Engineer: The target is the tape measure chaperone from Eclunavirus, possibly a single domain of it: MAKMKLTIKKRPNFNLKLELQMPDTDDLAVVNLTVEHRKAKELGALFNAPPEERLDDVTFFKEFVKGWDLEEEFNDENIREVIEWFPNIMVTFTYEYMKALTGQRVKN

The starting nanobody, numbered sequentially along its chain, is: QVQLQESGGGLVQPGGSLRLSCAASGFDLGVGYTRWYRQAPGEEREFVAFIDPLDGETNYADSVKGRFTISRDNGKNTLYLQMNSLKPEDTAVYFCVADLGWRYESWGQGTQVTVSS

Predicted complex (target, then binder):
Amino acid sequence: MAKMKLTIKKRPNFNLKLELQMPDTDDLAVVNLTVEHRKAKELGALFNAPPEERLDDVTFFKEFVKGWDLEEEFNDENIREVIEWFPNIMVTFTYEYMKALTGQRVKN
Amino acid sequence: QVQLQESGGGLVQPGGSLRLSCAASGFDLGVGYTRWYRQAPGEEREFVAFIDPLDGETNYADSVKGRFTISRDNGKNTLYLQMNSLKPEDTAVYFCVADLGWRYESWGQGTQVTVSS
Repeated sequence: MAKMKLTIKKRPNFNLKLELQMPDTDDLAVVNLTVEHRKAKELGALFNAPPEERLDDVTFFKEFVKGWDLEEEFNDENIREVIEWFPNIMVTFTYEYMKALTGQRVKN
Repeated sequence: QVQLQESGGGLVQPGGSLRLSCAASGFDLGVGYTRWYRQAPGEEREFVAFIDPLDGETNYADSVKGRFTISRDNGKNTLYLQMNSLKPEDTAVYFCVADLGWRYESWGQGTQVTVSS
């Protein structure tokens, strides 16, 4: 296991693997997201926002996610389709992103 | 599946204190967003308190600032609400809420707090 020296500089985007429950099979659907390393406080501010200031689903998703490994192009229309077809992606993303930022991510 | 169980409610006189607890399972308070809400008879549910899971910063409704304190014990995976200087207008069912995704909230069953002479 390699080690690196910590610095106070913006970190590169990183991969966040999501495993989604599917209604028609016991298999998990896998999607790999490219996500921006944001300060954890920025996510907290979004959840603390009053209802009238909350972002719509696509805008919220794009605040942190910058790409994916799906066959479909990463754009607003396809993001909306994914969220509408698989709404559990929003819950899974939020939880896994926070776990990644805190070093509590469970592999698999 | 997320499960939340509130406890600690009861009948108390004005000026008294209560401490509510919310035991969580299927949800890690160390990384998940939680808050307290309350609902008085005939009214909409009302925000009470929020705690940020990472740095512990808090936010309160104006009506409870200085009297209520939200806290947590990550080792017990339990959220707390310390309520001091209680007033009749604090009478409500109190709920803890887990908020993981933008559209997905899990609510507890609620615990009744009654402030009356």

Analyst: Every structure and every effect on binding here comes from computation, not from experiment.

Engineer: If we swap in p.Tyr33Pro, in CDR1, does the binder hold onto the target any differently?

Analyst: Yes, it is predicted to lose hold, so Tyr33 stays. The tyrosine lies against target Leu43, Gly44, Phe47 and Met98 and hydrogen-bonds to the backbone of Gly44. The proline variant has no dependable modelled placement on the target. Proline lacks the aromatic ring and hydroxyl, and it restricts the binder's backbone, any of which could matter.

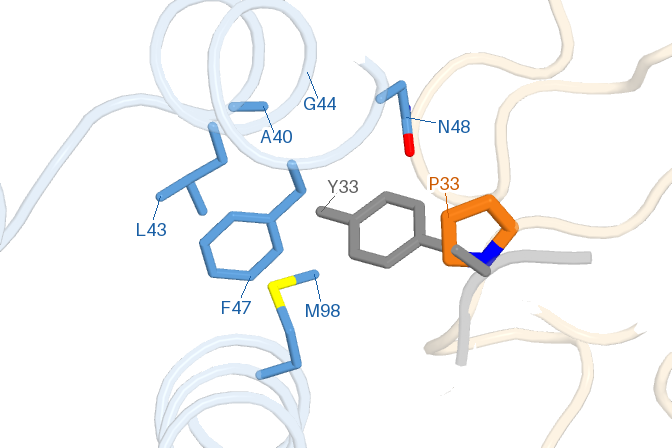
The p.Tyr33Pro edit near target Leu43, Gly44, Phe47 and Met98, with the old side chain gray, the new one orange and target residues blue. These views use one predicted model apiece and draw its polar contacts as dashes; some don't hold up in repeat predictions, and the text doesn't count them.

Engineer: Is binding lost with p.Phe27His, also in CDR1?

Analyst: No, predicted binding is preserved, but with no gain we retain Phe27. The phenylalanine only grazes target Tyr95, while histidine sits against it more fully. Elsewhere, binder Tyr33 trades target Leu43 for Asn48, binder Arg35 moves its hydrogen bond from target Phe47 to Asn48, and binder Pro53 meets target Met98. Either ring seems acceptable here.

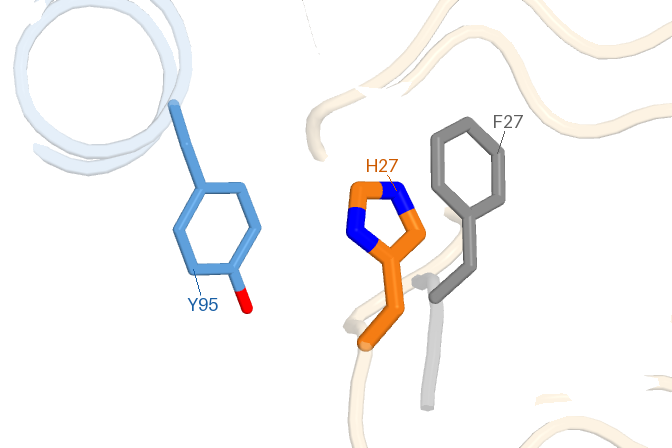
The p.Phe27His edit beside target Tyr95.

Engineer: How does p.Arg35Tyr, at the end of CDR1, alter the way the binder recognises the target?

Analyst: Predicted recognition worsens, and Arg35 stays. The arginine hydrogen-bonds to the backbone of target Phe47, though it also sits near the like charge of target Arg54. Tyrosine would remove that repulsion, yet the variant cannot be placed reliably. Perhaps a rigid ring cannot reproduce the reach of a long, flexible hydrogen-bond donor.

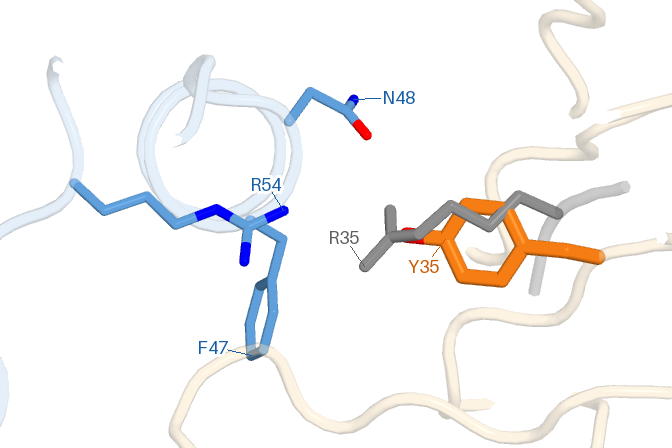
The p.Arg35Tyr edit with target Phe47, Asn48 and Arg54.

Engineer: Then p.Asp55Asn, in CDR2: keep or toss, binding-wise?

Analyst: Keep; predicted binding improves, making this the best design so far. Binder Asp55 forms a salt bridge with target Lys41, whereas the neutral asparagine rests against target Ala40. Binder Leu54 picks up target Leu43, while binder Tyr33 loses both Leu43 and its hydrogen bond to Gly44. Binder Glu57 also loses its salt bridge with Lys41. With so much given up, the contacts don't readily explain the gain.

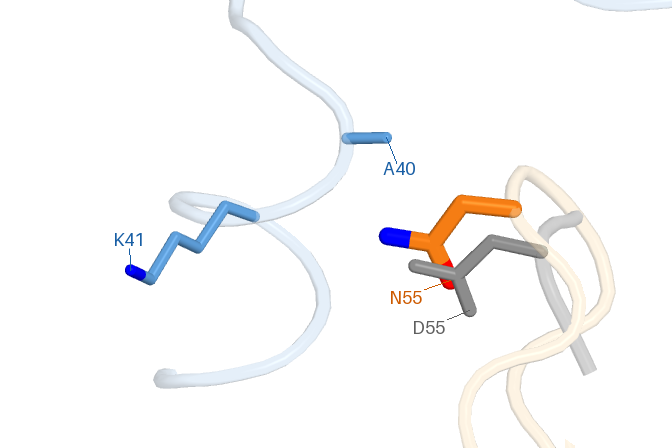
The p.Asp55Asn edit beside target Ala40 and Lys41.

Engineer: With Asn55 in place, does swapping in p.Glu57Ser, further along CDR2, change the binder's hold?

Analyst: Yes, the modelled hold is weaker, so we retain Glu57. Neither the glutamate nor the serine makes a lasting contact with the target at this stage, so direct contacts offer no explanation. Longer-range attraction to target Lys41, the glutamate's earlier partner, is only a possibility.

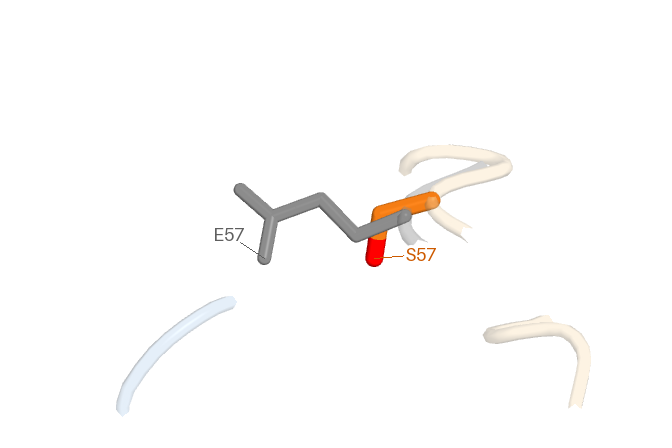
The p.Glu57Ser edit, with no target residue close enough to be drawn.

Engineer: Is binding lost with p.Leu54Asn, in the same loop?

Analyst: Yes, predicted binding declines sharply, and Leu54 stays. The leucine nestles among target Ala40, Leu43 and Met98, a nonpolar patch. The asparagine variant yields no trustworthy arrangement of the complex. Although similar in size, its amide needs hydrogen-bond partners, which those side chains are probably ill suited to supply.

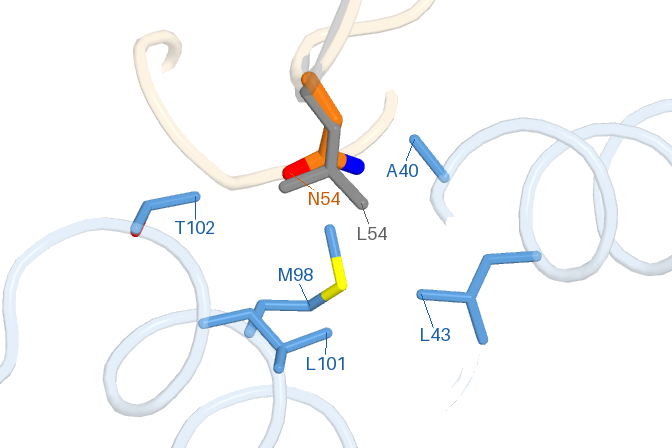
The p.Leu54Asn variant laid onto the earlier design's pose, near target Ala40, Leu43 and Met98.

Engineer: What does p.Asn55Tyr do to recognition of the target?

Analyst: Recognition is predicted to be far worse, so we stay with Asn55. The asparagine fits against target Ala40, but with tyrosine the binder finds no convincing position. A large ring may crowd this spot, or the loop may depend on asparagine's tolerance of tight turns.

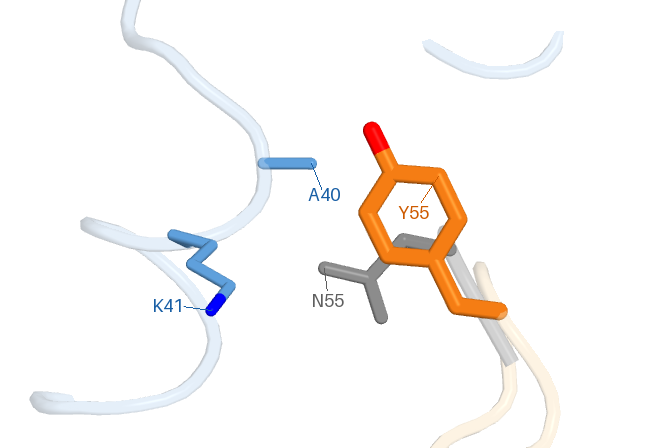
The p.Asn55Tyr edit next to target Ala40 and Lys41.

Engineer: And p.Leu54Gly: keep or toss?

Analyst: Toss; computed binding worsens greatly. Glycine removes the whole side chain that meets target Ala40, Leu43 and Met98, and how the variant would sit is uncertain. It plausibly leaves the patch uncovered and makes CDR2 floppier too.

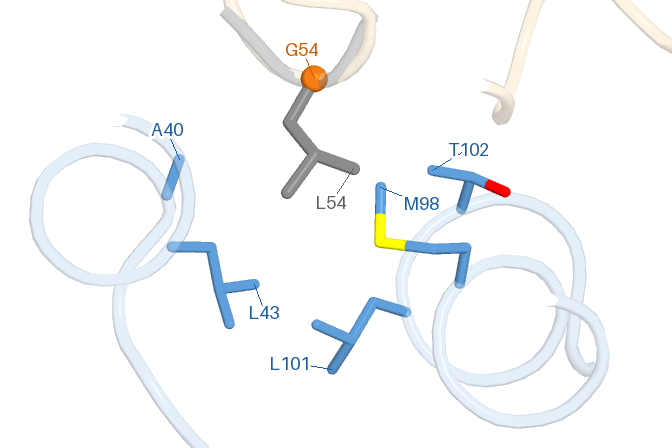
The p.Leu54Gly variant laid onto the earlier design's pose, by target Ala40, Leu43 and Met98.

Engineer: If we swap in p.Leu54Phe, does the binder hold on any differently?

Analyst: Yes, it is expected to lose hold, though less severely than with asparagine or glycine. Leu54 remains. Phenylalanine is nonpolar, which should suit target Ala40, Leu43 and Met98, yet no reliable binding geometry emerges. I infer that shape matters as well, and that a broad, flat ring fits less easily than a branched side chain.

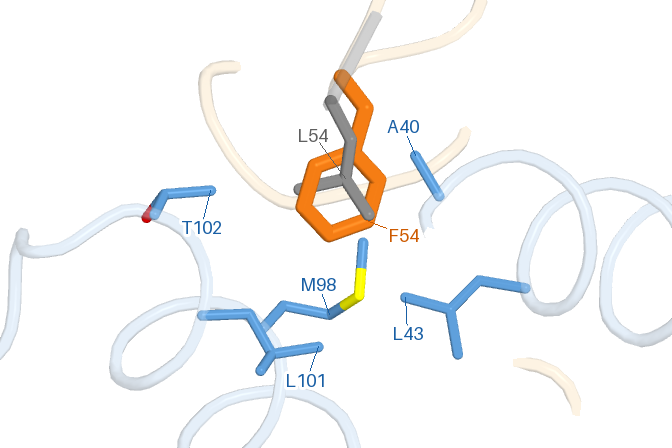
The p.Leu54Phe edit among target Ala40, Leu43, Met98, Leu101 and Thr102.

Engineer: Back in CDR1, is binding lost with p.Gly30Ala?

Analyst: No, it is essentially preserved in the prediction, and Gly30 is carried on. The glycine just brushes target Thr102, and alanine brushes both Thr102 and Gln104. The position seems to lie at the rim, where a methyl group fits but buries too little to help.

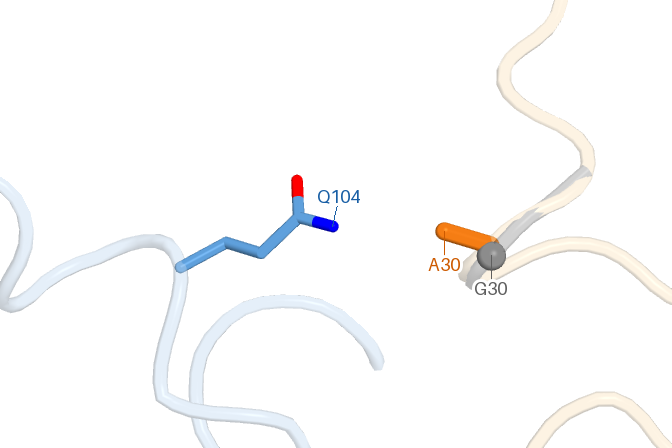
The p.Gly30Ala edit near target Gln104.

Engineer: How does p.Tyr33Thr alter recognition?

Analyst: Predicted recognition worsens greatly, so we keep the tyrosine. In the best design so far, it covers target Gly44, Phe47 and Met98, while the threonine variant has no credible modelled fit. Threonine offers a hydroxyl but is probably too short to span that surface. Gly44 has no side chain, leaving room that a flat ring can fill.

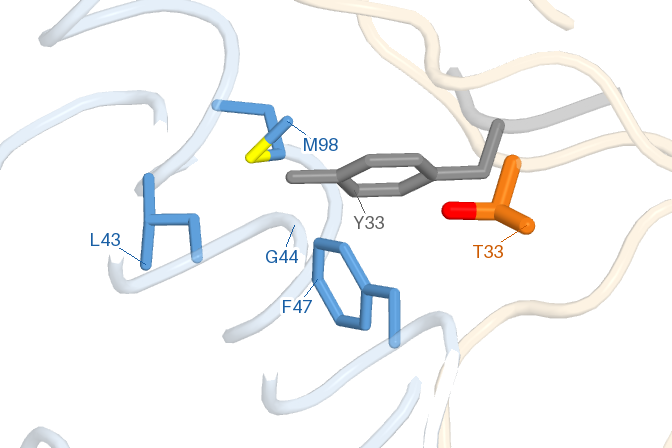
The p.Tyr33Thr edit facing target Leu43, Gly44, Phe47 and Met98.

Engineer: What about p.Asn55Phe, keep or toss?

Analyst: Toss; binding is predicted to fall steeply. Asparagine's contact with target Ala40 gives way to a complex that cannot be modelled with confidence. Since tyrosine and phenylalanine fare alike, the trouble is probably the bulky ring or the loss of a compact polar residue, and not tyrosine's hydroxyl.

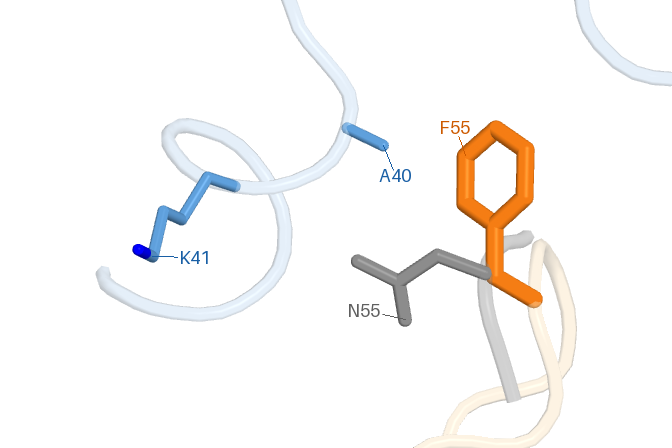
The p.Asn55Phe edit beside target Ala40 and Lys41.

Engineer: Does the hold change if we swap in p.Tyr33Leu?

Analyst: Yes, the predicted hold is much weaker, and Tyr33 stays. Leucine could in principle offer a nonpolar surface to target Phe47 and Met98, as tyrosine does, but the variant's placement is unreliable. Taken with proline and threonine, this suggests the site favors a large aromatic side chain. Whether the hydroxyl matters is not isolated.

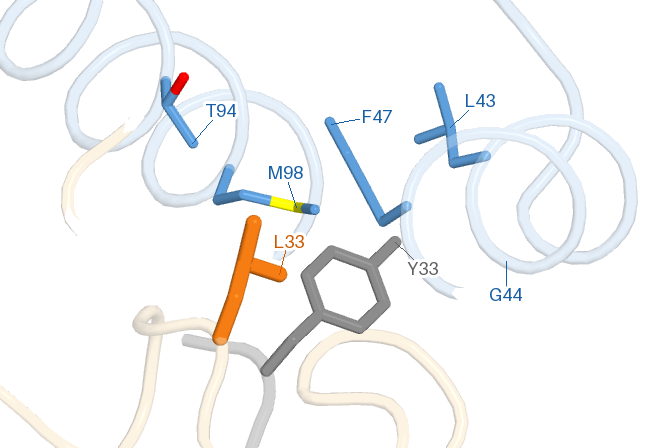
The p.Tyr33Leu edit near target Gly44, Phe47, Thr94 and Met98.

Engineer: Is binding lost with p.Asp99Ser, in CDR3?

Analyst: No, predicted binding is gained, and this becomes the best design so far. Binder Asp99 presses against target Phe47, while serine only skims target Asn48. Removing a charge from beside a nonpolar ring may lower the cost of shedding water.

Other contacts shift too. Binder Asp28 gains a backbone hydrogen bond to target Tyr95, binder Tyr33 reaches target Asn48, and binder Pro53 meets target Met98. Binder Phe50 leaves Asn48, and binder Arg35 loses its hydrogen bond to Phe47 but moves clear of target Arg54's like charge. The benefit may therefore be partly indirect.

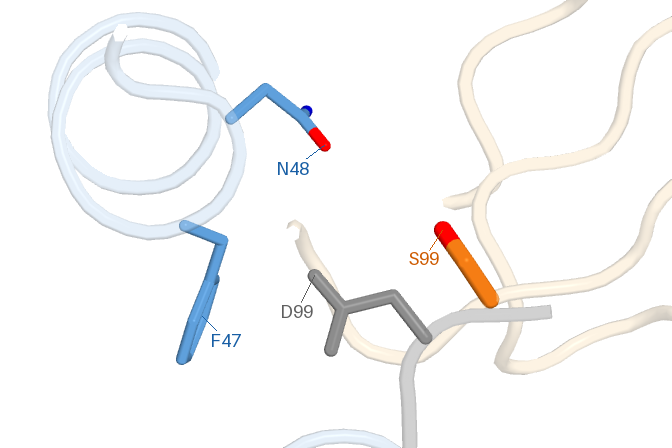
The p.Asp99Ser edit with target Phe47 and Asn48.

Engineer: With Ser99 carried forward, how does p.Arg103Tyr, also in CDR3, alter recognition?

Analyst: Modelled recognition improves, giving a new best design so far. Binder Arg103 forms a salt bridge with target Asp57, hydrogen-bonds to the backbone of target Leu55 and touches target Phe60. Tyrosine hydrogen-bonds to Asp57 and lays its ring against Phe60, Met90 and Val91. It seems to suit this mixed site by satisfying the acid while covering more nonpolar surface.

Meanwhile, binder Leu54 gains target Thr102, binder Leu100 gains target Phe47, and binder Glu57 recovers its salt bridge with target Lys41. Binder Pro53 leaves target Met98, and both Pro53 and Leu54 lose backbone hydrogen bonds to target Arg105.

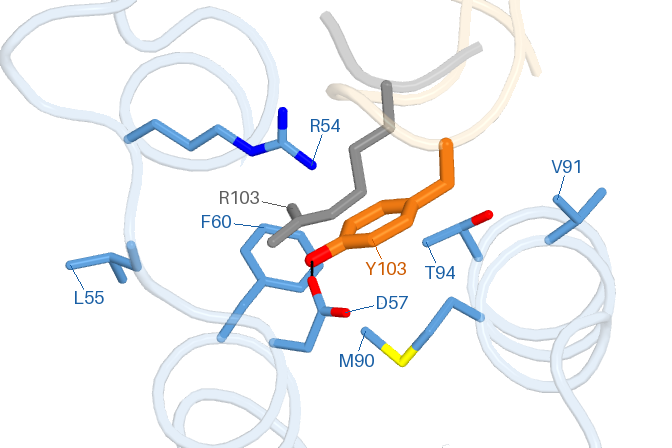
The p.Arg103Tyr edit among target Leu55, Asp57, Phe60, Met90 and Val91.

Engineer: On that design, p.Asn55Asp: keep or toss?

Analyst: Either. Predicted binding is about the same, so Asn55 stays. Aspartate retains the contact with target Ala40 and adds a salt bridge to target Lys41, without a clear benefit. Exposed salt bridges often contribute little because water competes for both charges. Asparagine's earlier advantage apparently depends on the rest of the design.

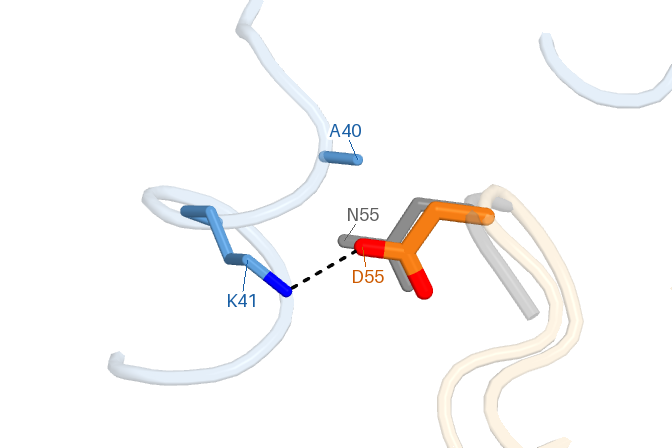
The p.Asn55Asp edit by target Ala40 and Lys41.

Engineer: If we swap in p.Leu54Thr, does the binder hold on any differently?

Analyst: Not really; the predicted hold is much as before, and we retain Leu54. The leucine now touches target Ala40, Leu43, Met98, Leu101 and Thr102, while threonine reaches only Ala40. Binder Trp102 also loses target Pro50. The contacts don't explain why this costs so little. Threonine's compact, branched shape may suffice, or the altered CDR3 may compensate, since asparagine, glycine and phenylalanine appear only on an earlier design.

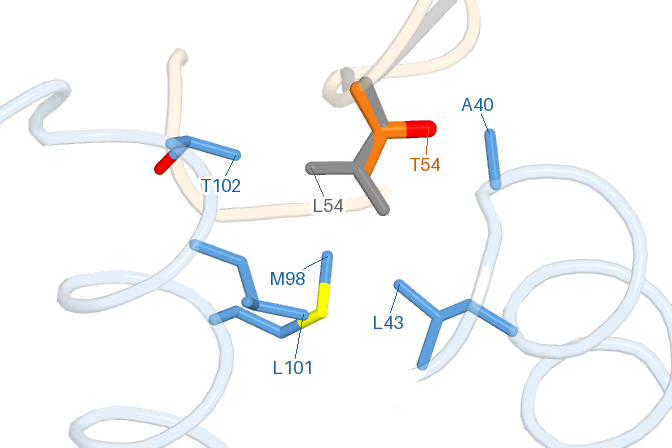
The p.Leu54Thr edit near target Ala40, Leu43, Met98, Leu101 and Thr102.

Engineer: Which design is best overall?

Analyst: The one carrying p.Asp55Asn, p.Asp99Ser and p.Arg103Tyr. It is predicted to bind far better than the start, with a confidently modelled interface.

Its sequence is: QVQLQESGGGLVQPGGSLRLSCAASGFDLGVGYTRWYRQAPGEEREFVAFIDPLNGETNYADSVKGRFTISRDNGKNTLYLQMNSLKPEDTAVYFCVASLGWYYESWGQGTQVTVSS

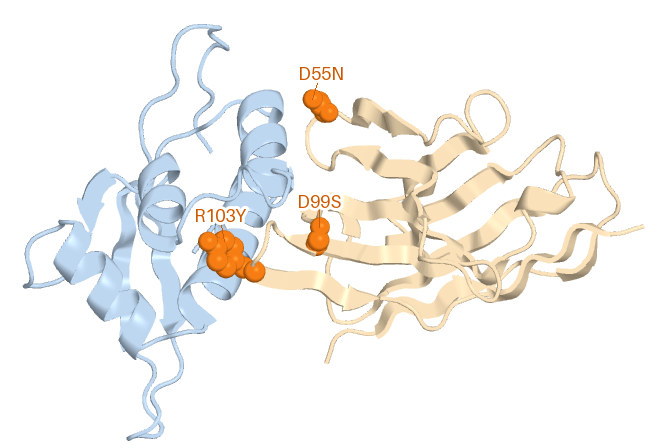
The whole final complex, with the target pale blue, the binder pale orange and the side chains that differ from the start as orange spheres.

Engineer: What does this target want from a binder?

Analyst: The predictions favor covering its largely nonpolar helical surface with well-fitted side chains. They favor tyrosine at binder position 33, over target Gly44, Phe47 and Met98, and tyrosine at 103, bridging target Asp57 and the patch at Phe60, Met90 and Val91. Binder position 54 suits leucine, with threonine tolerated in the final design. Position 55 suits a compact asparagine or aspartate, and position 99 does better with a small, neutral serine than with aspartate.

Binder Arg35 and Glu57 are worth retaining, and end up paired with target Asn48 and Lys41. Binder Val31, Leu100, Trp102 and Tyr104 also carry the modelled interface, though no edit probes them.

The predictions disfavor smaller, nonaromatic residues at binder position 33, tyrosine at 35, serine at 57, aromatic rings at 55, and asparagine, glycine or phenylalanine at 54. Here, an extra salt bridge alone is no assurance of better predicted binding.